# Side-chain substitutions in a minibinder against a SUKH-3 immunity protein

The target's N-terminal methionine lay within the binding site, where both a helix and a strand of the starting 80-residue minibinder rested against it. This target was the SUKH-3 immunity protein of an actinomycete toxin-antitoxin system. All structures and binding effects were computed from models rather than measured.

Target sequence: MTYDILFWRVPEGGSWEQARAALNAEYDAWEAETGGRDPYPHRLTERRRADWERLLRRVEAEVGPGEAEEYLTGVEFWRTGPHGVFQLCYGGETAGIEIAYRYPGETALPIMEEAYRIARLVEEELGLLGYDHEVDQPVRTGDPRRAAARLGGIADWAQRTLG

Starting binder: SMNVDEFLKYLKEKEGLTDEDVEKIRQLIKFKADRYGVDIDSLVIFPLSDNVFQLRGRSNGNVYIFRFSIRLVLLFLFDR

Predicted complex (target, then binder):
């Protein structure tokens, strides 16, 4: 479980609500057809895989090399760097950046600034729109300092409460 | 697939965790579920690998799909 920056495929001229509704409808159709007894699978096409490969080249240029892996549910990249660990995942209709709740106080700022830089690359290369639910801000116009304060606060709470 | 109780029992055995460790993981999952209004006891968990799991739930007609990475969770909670 992690601090998540989430990305949706929003149709041109559409809204996040429309993207959410489309995802719900696709899931419901899949569940009705299959019974929902397996992991929800990825929607990666050859085009979407090419987009992912371009994204990874830019991400590695920005932060250095990491590890990539594929699952039934999508592709993943993760890296341990000087500011911390993050994961990036992509299933075709959605993507996510995932940060552990390990960065208390001011240690959250460097990793969150890095995450927001990567989030811009995700939007550009995958054609998705990013949203930070924790602080209710879009990636495009959002302030990573607000996100870092929230991440640091959650990390502080977890350290005090979960020990 | 597993529910949360079955998943936590699996993690306990797989990772050699204490009951205290398991309760910390439960509270982390609950924290995440509560943020989206998902009932933790309604989550369904699927293994994707030895390290990664898909968690699924629903709230107010919206489906929520979360990832659980053992590596990231153990790093976070136990500095391991």
């Amino acid at each position: 479980m992690t601090y998540d920056i989430l990305f949706w495929r929003v149709p041109e001229g559409g809204s996040w609500e429309q993207a959410r509704a489309a995802l719900n409808a696709e899931y419901d159709a899949w569940e009705a057809e299959t019974g929902g007894r397996d992991p929800y699978p990825h929607r990666l096409t050859e085009r979407r895989r090419a987009d992912w490969e371009r994204l990874l080249r830019r991400v590695e240029a920005e932060v250095g090399p990491g590890e990539a892996e594929e699952y039934l549910t999508g592709v993943e990249f993760w890296r341990t760097g000087p500011h911390g660990v993050f994961q990036l995942c992509y299933g075709g209709e959605t993507a996510g950046i995932e940060i552990a709740y390990r960065y208390p106080g001011e240690t959250a700022l460097p990793i969150m600034e890095e995450a927001y830089r990567i989030a811009r690359l995700v939007e550009e290369e995958l054609g998705l729109l990013g949203y930070d639910h924790e602080v209710d801000q879009p990636v495009r116009t959002g302030d990573p300092r607000r996100a870092a304060a929230r991440l640091g606060g959650i990390a502080d709470w977890a350290q005090r409460t979960l020990g | 697939s597993m529910n949360v109780d079955e998943f936590l029992k699996y993690l306990k055995e797989k990772e050699g965790l204490t009951d205290e460790d398991v309760e910390k993981i439960r509270q982390l999952i609950k924290f995440k579920a509560d943020r989206y209004g998902v009932d933790i006891d309604s989550l369904v968990i699927f293994p994707l690998s030895d390290n990664v799991f898909q968690l699924r739930g629903r709230s107010n007609g919206n489906v929520y799909i979360f990832r659980f990475s053992i590596r990231l969770v153990l790093l976070f909670l136990f500095d391991r």

Each mutant carried binder substitutions made in the parent, the best design at that point.

## F76W

The F76W mutant was predicted to perform on par with the parent. In helix 3, tryptophan kept phenylalanine's contacts with target Y101, R102 and A158, reached A100 and L162, and hydrogen-bonded to the Y101 backbone. Binder R67 lost some packing, possibly offsetting these additions. F76 was retained.

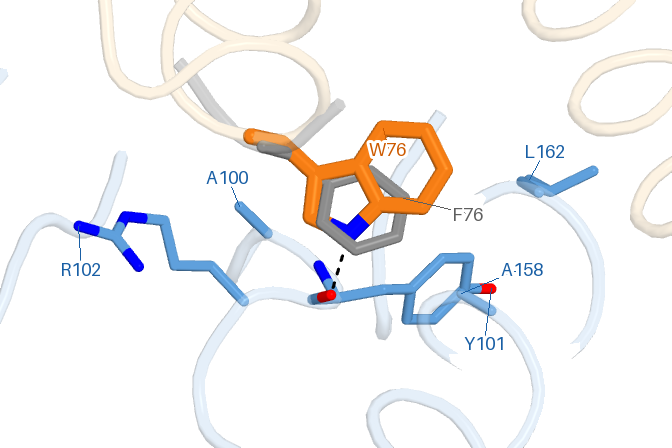
F76W with target Y101, R102 and A158, showing the old side chain in gray, the new in orange and target residues in blue. Dashes in these pictures mark polar contacts in a single prediction; the text counts only contacts that most of the models share.

## Q27M

With Q27M, the modelled binder held the target just as firmly. Both side chains lay against target L162 from helix 2, so the more hydrophobic methionine found no new partner. The parent was kept.

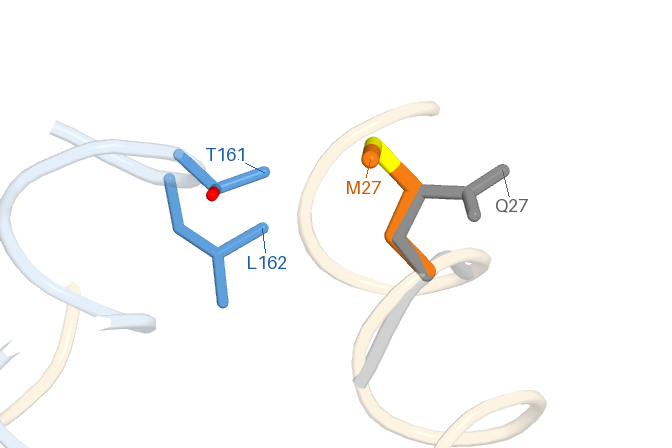
Q27M beside target T161 and L162.

## I65F

Predicted binding improved with I65F. In strand 3, isoleucine had touched only target Y40, whereas phenylalanine also reached Y27. The larger aromatic side chain probably fitted better against these tyrosines, although binder Q54 lost its packing against target Y40. This mutant became the parent.

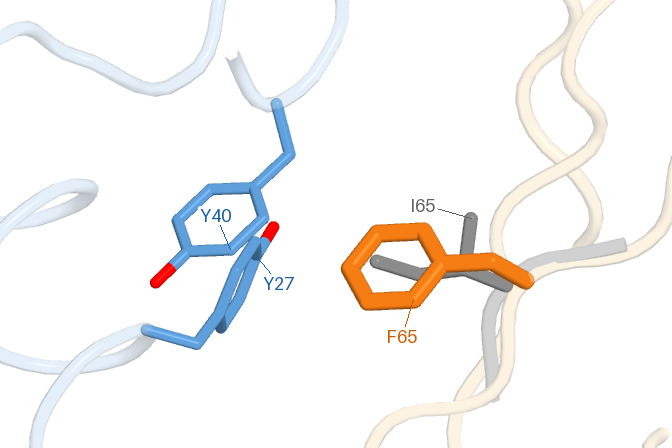
I65F beside target Y27 and Y40.

## N62S

The computed affinity of N62S did not depart from the parent's. Asparagine in strand 3 had contacted target R20 and hydrogen-bonded to N24; serine only grazed them. New bonds from binder R58 and G61 to target E31 and N24, respectively, may have compensated. N62 stayed.

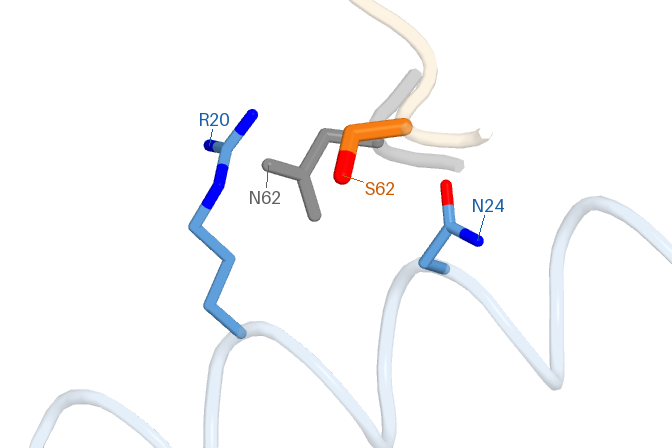
N62S with target R20 and N24.

## R35Q

After R35Q, the binder was expected to match the parent in affinity. Glutamine in helix 2 replaced a salt bridge to target E134 with a hydrogen bond and gave up a bond to the H133 backbone. Removing a positive charge near target R150 perhaps balanced those losses. The parent was unchanged.

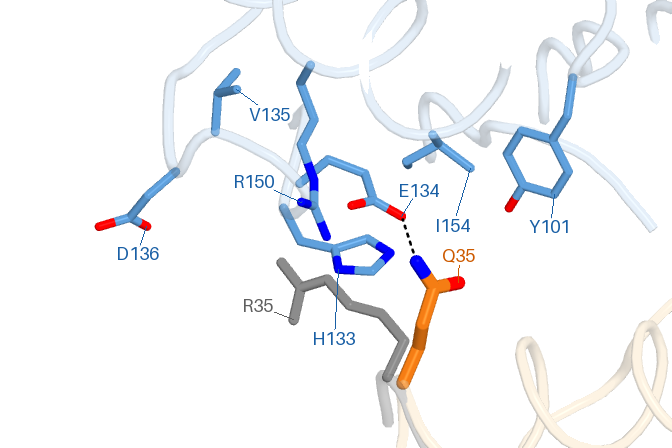
R35Q with target H133, E134 and R150.

## D79F

The D79F mutant performed about as well as the parent in prediction. This loop position exchanged a salt bridge with target R102 for packing against the same arginine, apparently an even trade. D79 was retained.

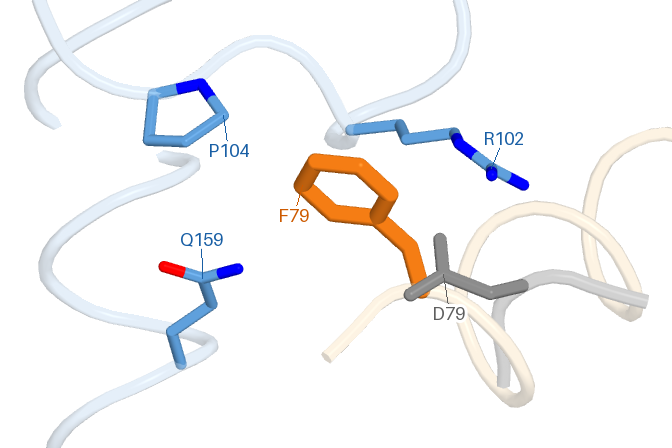
D79F near target R102, with the old binder laid onto the new pose.

## F46H

With F46H, the binder was predicted to hold the target less firmly. Histidine in strand 1 still lay along target R37, D38 and P39, and added hydrogen bonds to the R37 and D38 backbones. These may not have repaid the cost of stripping water from a more polar ring. F46 stayed.

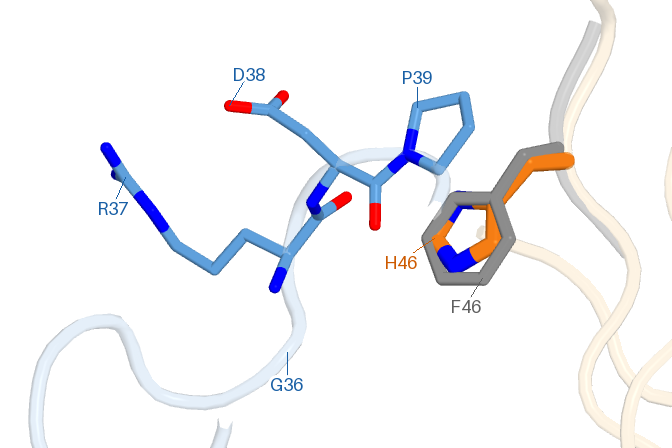
F46H along target G36, R37, D38 and P39.

## R58N+N62E+L75Y

Modelled binding worsened with R58N+N62E+L75Y. R58N removed a salt bridge from strand 2 to target D28. N62E formed one with target R20 but lost the hydrogen bond to N24, while binder V63 and Y64 lost their contacts with that arginine. In helix 3, Y75 added packing against target V85. No single substitution could be blamed, and none was kept.

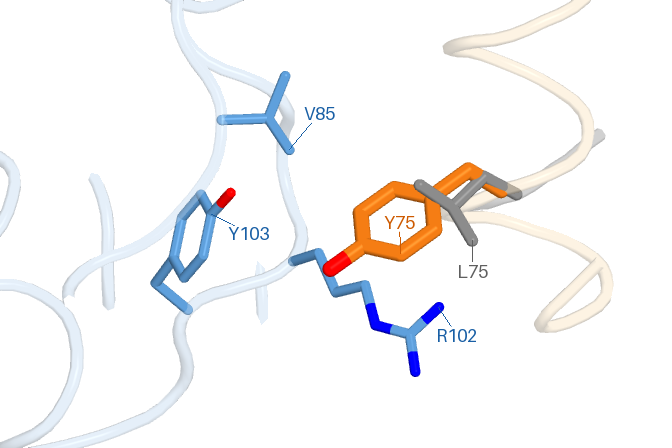
L75Y with target V85, R102 and Y103.

## F68I

Predicted affinity for F68I remained near the parent's. Isoleucine in strand 3 touched target M1 as phenylalanine had, suggesting that this contact did not require an aromatic ring. The substitution was not adopted.

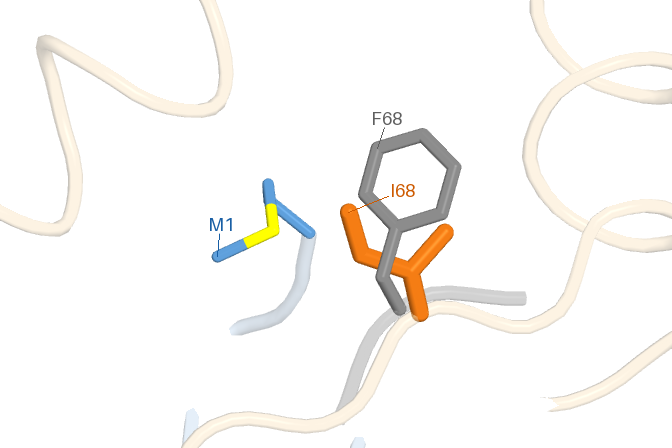
F68I beside target M1.

## F46A+V52A+R67P

After F46A+V52A+R67P, the binder showed a computed loss in affinity. A46 kept only P39 of its target partners, and A52 in strand 2 scarcely reached target Y71. P67 lost arginine's salt bridge to target E76 and hydrogen bond to Q87; lacking a backbone amide hydrogen, proline may also have weakened strand 3. The effects were not separable, and the mutant was discarded.

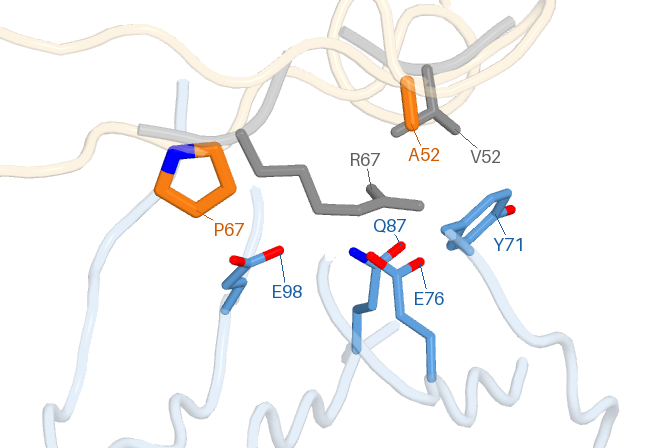
R67P and V52A with target Y71, E76, Q87 and E98.

## L48Y

The L48Y mutant was modelled as performing level with the parent. The loop leucine had rested on target P39, Y71 and T73. In a shifted pose, the tyrosine residue touched target C89 and formed hydrogen bonds with T73 and G91. The rearrangement brought no evident advantage, and the parent stayed.

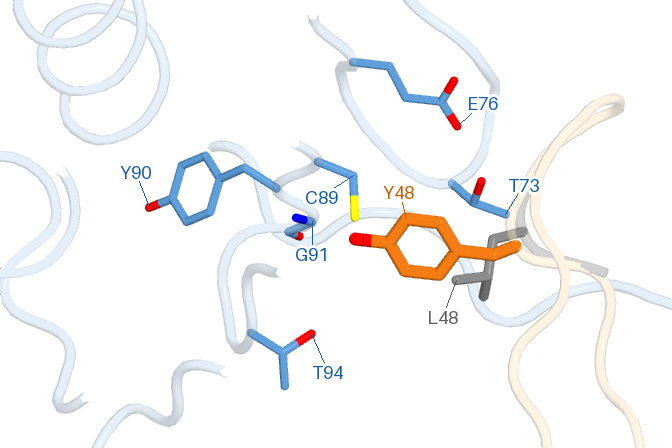
L48Y near target T73, C89 and G91, with the old binder laid onto the new pose.

## R35Q+L48D+F78Y

With R35Q+L48D+F78Y, the binder was predicted to hold the target more firmly. D48 gave up contact with target P39 but hydrogen-bonded to the L72 and T73 backbones and the T73 side chain. Q35 again bonded to target E134, while position 78 in helix 3 made no stable contact before or after. Since R35Q alone had been neutral, aspartate's fit to the target loop was a plausible cause, though it was not isolated. All three substitutions were carried forward.

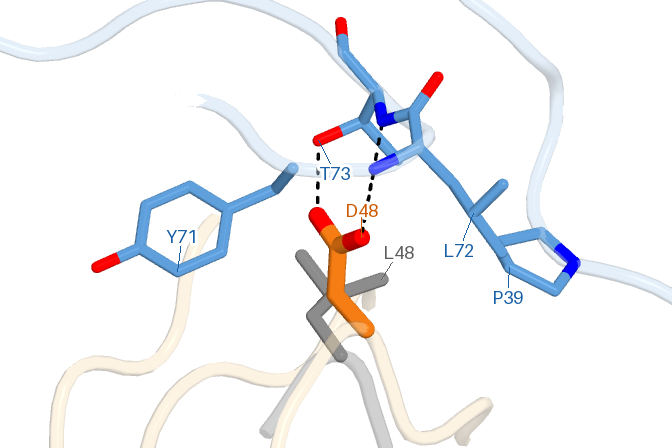
L48D with target P39, Y71, L72 and T73.

## L75H

Computed binding improved with L75H. Histidine preserved leucine's packing against target V85 and R102 and added a hydrogen bond to Y103. A compact polar ring probably suited this partly hydrophobic, partly polar patch, although contacts elsewhere also shifted. This mutant became the parent.

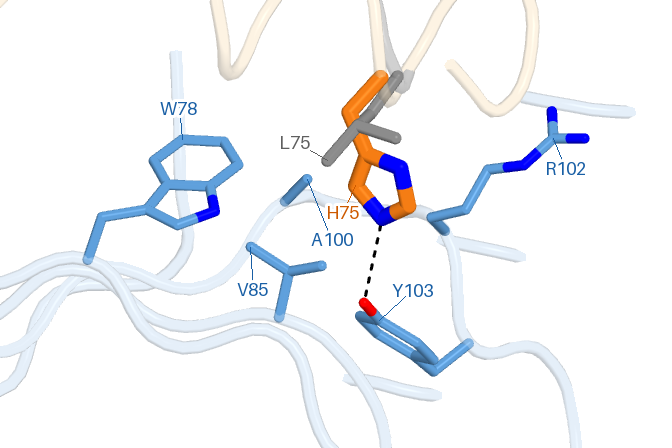
L75H with target V85, R102 and Y103.

## F31M

The expected affinity of F31M showed no departure from the parent's. Methionine in helix 2 kept phenylalanine's contacts with target Y101 and I154 but lost W157. A flexible hydrophobic chain apparently sufficed, but F31 was retained.

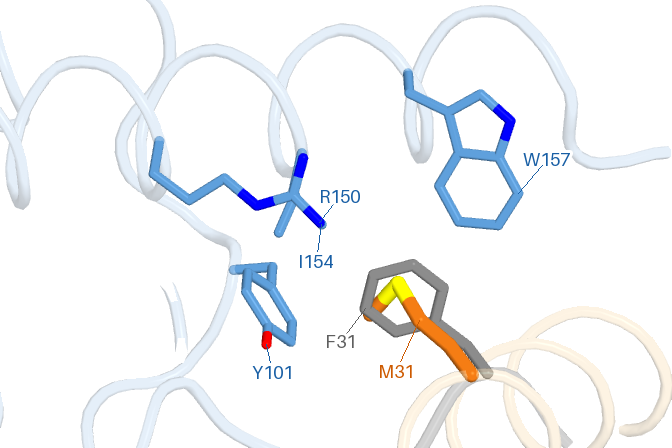
F31M with target Y101, I154 and W157.

## L77W

After L77W, the binder was predicted to lose affinity. Leucine in helix 3 had only brushed target R102; tryptophan bonded to it through the backbone and reached L162. However, binder H75 lost its packing against target V85 and R102, suggesting that the added bulk disturbed its neighbour. L77 stayed.

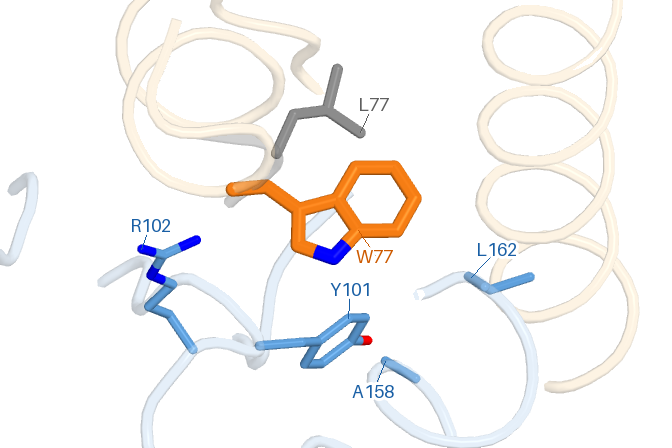
L77W with target R102 and L162.

## K32H

The K32H mutant performed comparably to the parent in the models. Histidine in helix 2 lost lysine's salt bridges to target D4 and E134 but kept the hydrogen bonds to T2 and Y101. New packing against the latter pair may have compensated. K32 was retained.

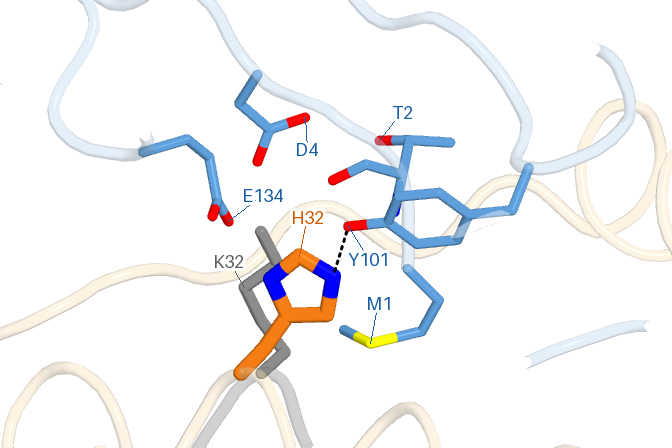
K32H with target M1, T2, D4, Y101 and E134.

## E20S

With E20S, the binder was expected to hold the target equally firmly. Glutamate in helix 2 had only skimmed target L162 and G163, and serine made no lasting contact, so little seemed at stake. The parent was kept.

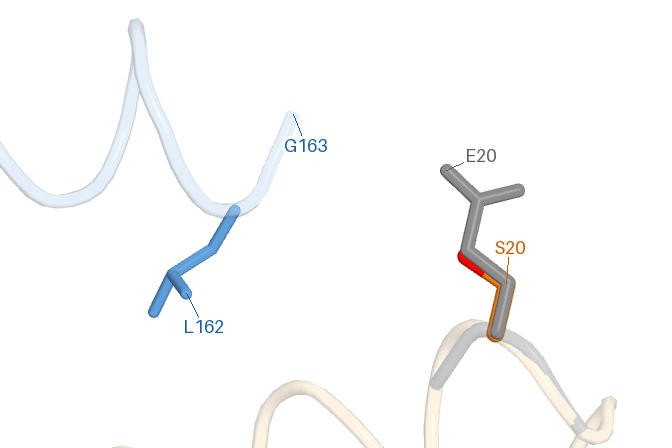
E20S near target L162 and G163.

## Q35S

Predicted binding held with Q35S. The shorter serine lost the hydrogen bond to target E134 and found no replacement, suggesting that this bond contributed little. Q35 stayed.

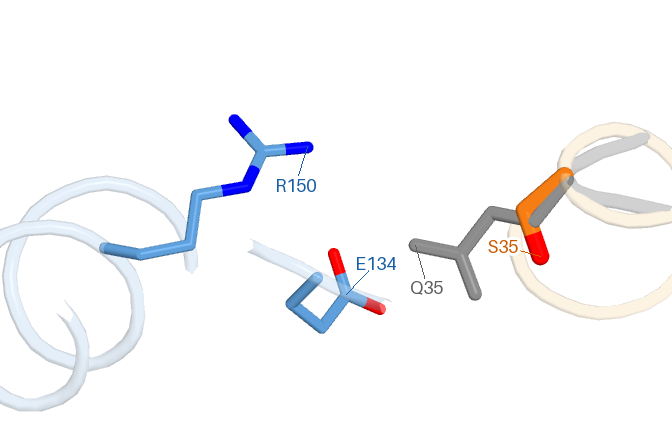
Q35S near target E134 and R150.

## R35Q+L48D+I65F+L75H+F78Y

The best design overall combined these five substitutions and was predicted to bind far better than the starting binder, with a confidently modelled interface.

Final binder: SMNVDEFLKYLKEKEGLTDEDVEKIRQLIKFKADQYGVDIDSLVIFPDSDNVFQLRGRSNGNVYFFRFSIRLVLHFLYDR

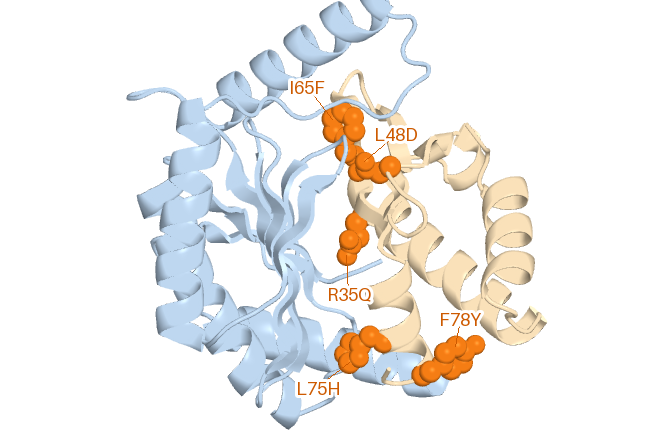
The final complex, with the target in pale blue, the binder in pale orange and side chains differing from the start as orange spheres.

The predictions most directly favored phenylalanine at binder position 65 against target Y27 and Y40, histidine at 75 beside target V85, R102 and Y103, and phenylalanine over histidine at 46 along target R37 to P39. With support only from combined mutants, they also favored aspartate at 48 for the target's L72–T73 loop, and arginines at 58 and 67 facing its acidic D28/E31 and E76/E98 pairs.

Hydrophobic binder residues 28, 31, 68 and 76 covered the region around target M1 and Y101, and the last three tolerated other hydrophobic side chains. Binder positions 20, 27, 32, 35, 62 and 79 accepted the single substitutions tried. The models disfavored tryptophan at 77, the combination that removed R58, and alanines at 46 and 52 together with proline at 67. Added hydrogen bonds were no guarantee of better predicted binding, which appeared also to depend on preserving the surrounding packing.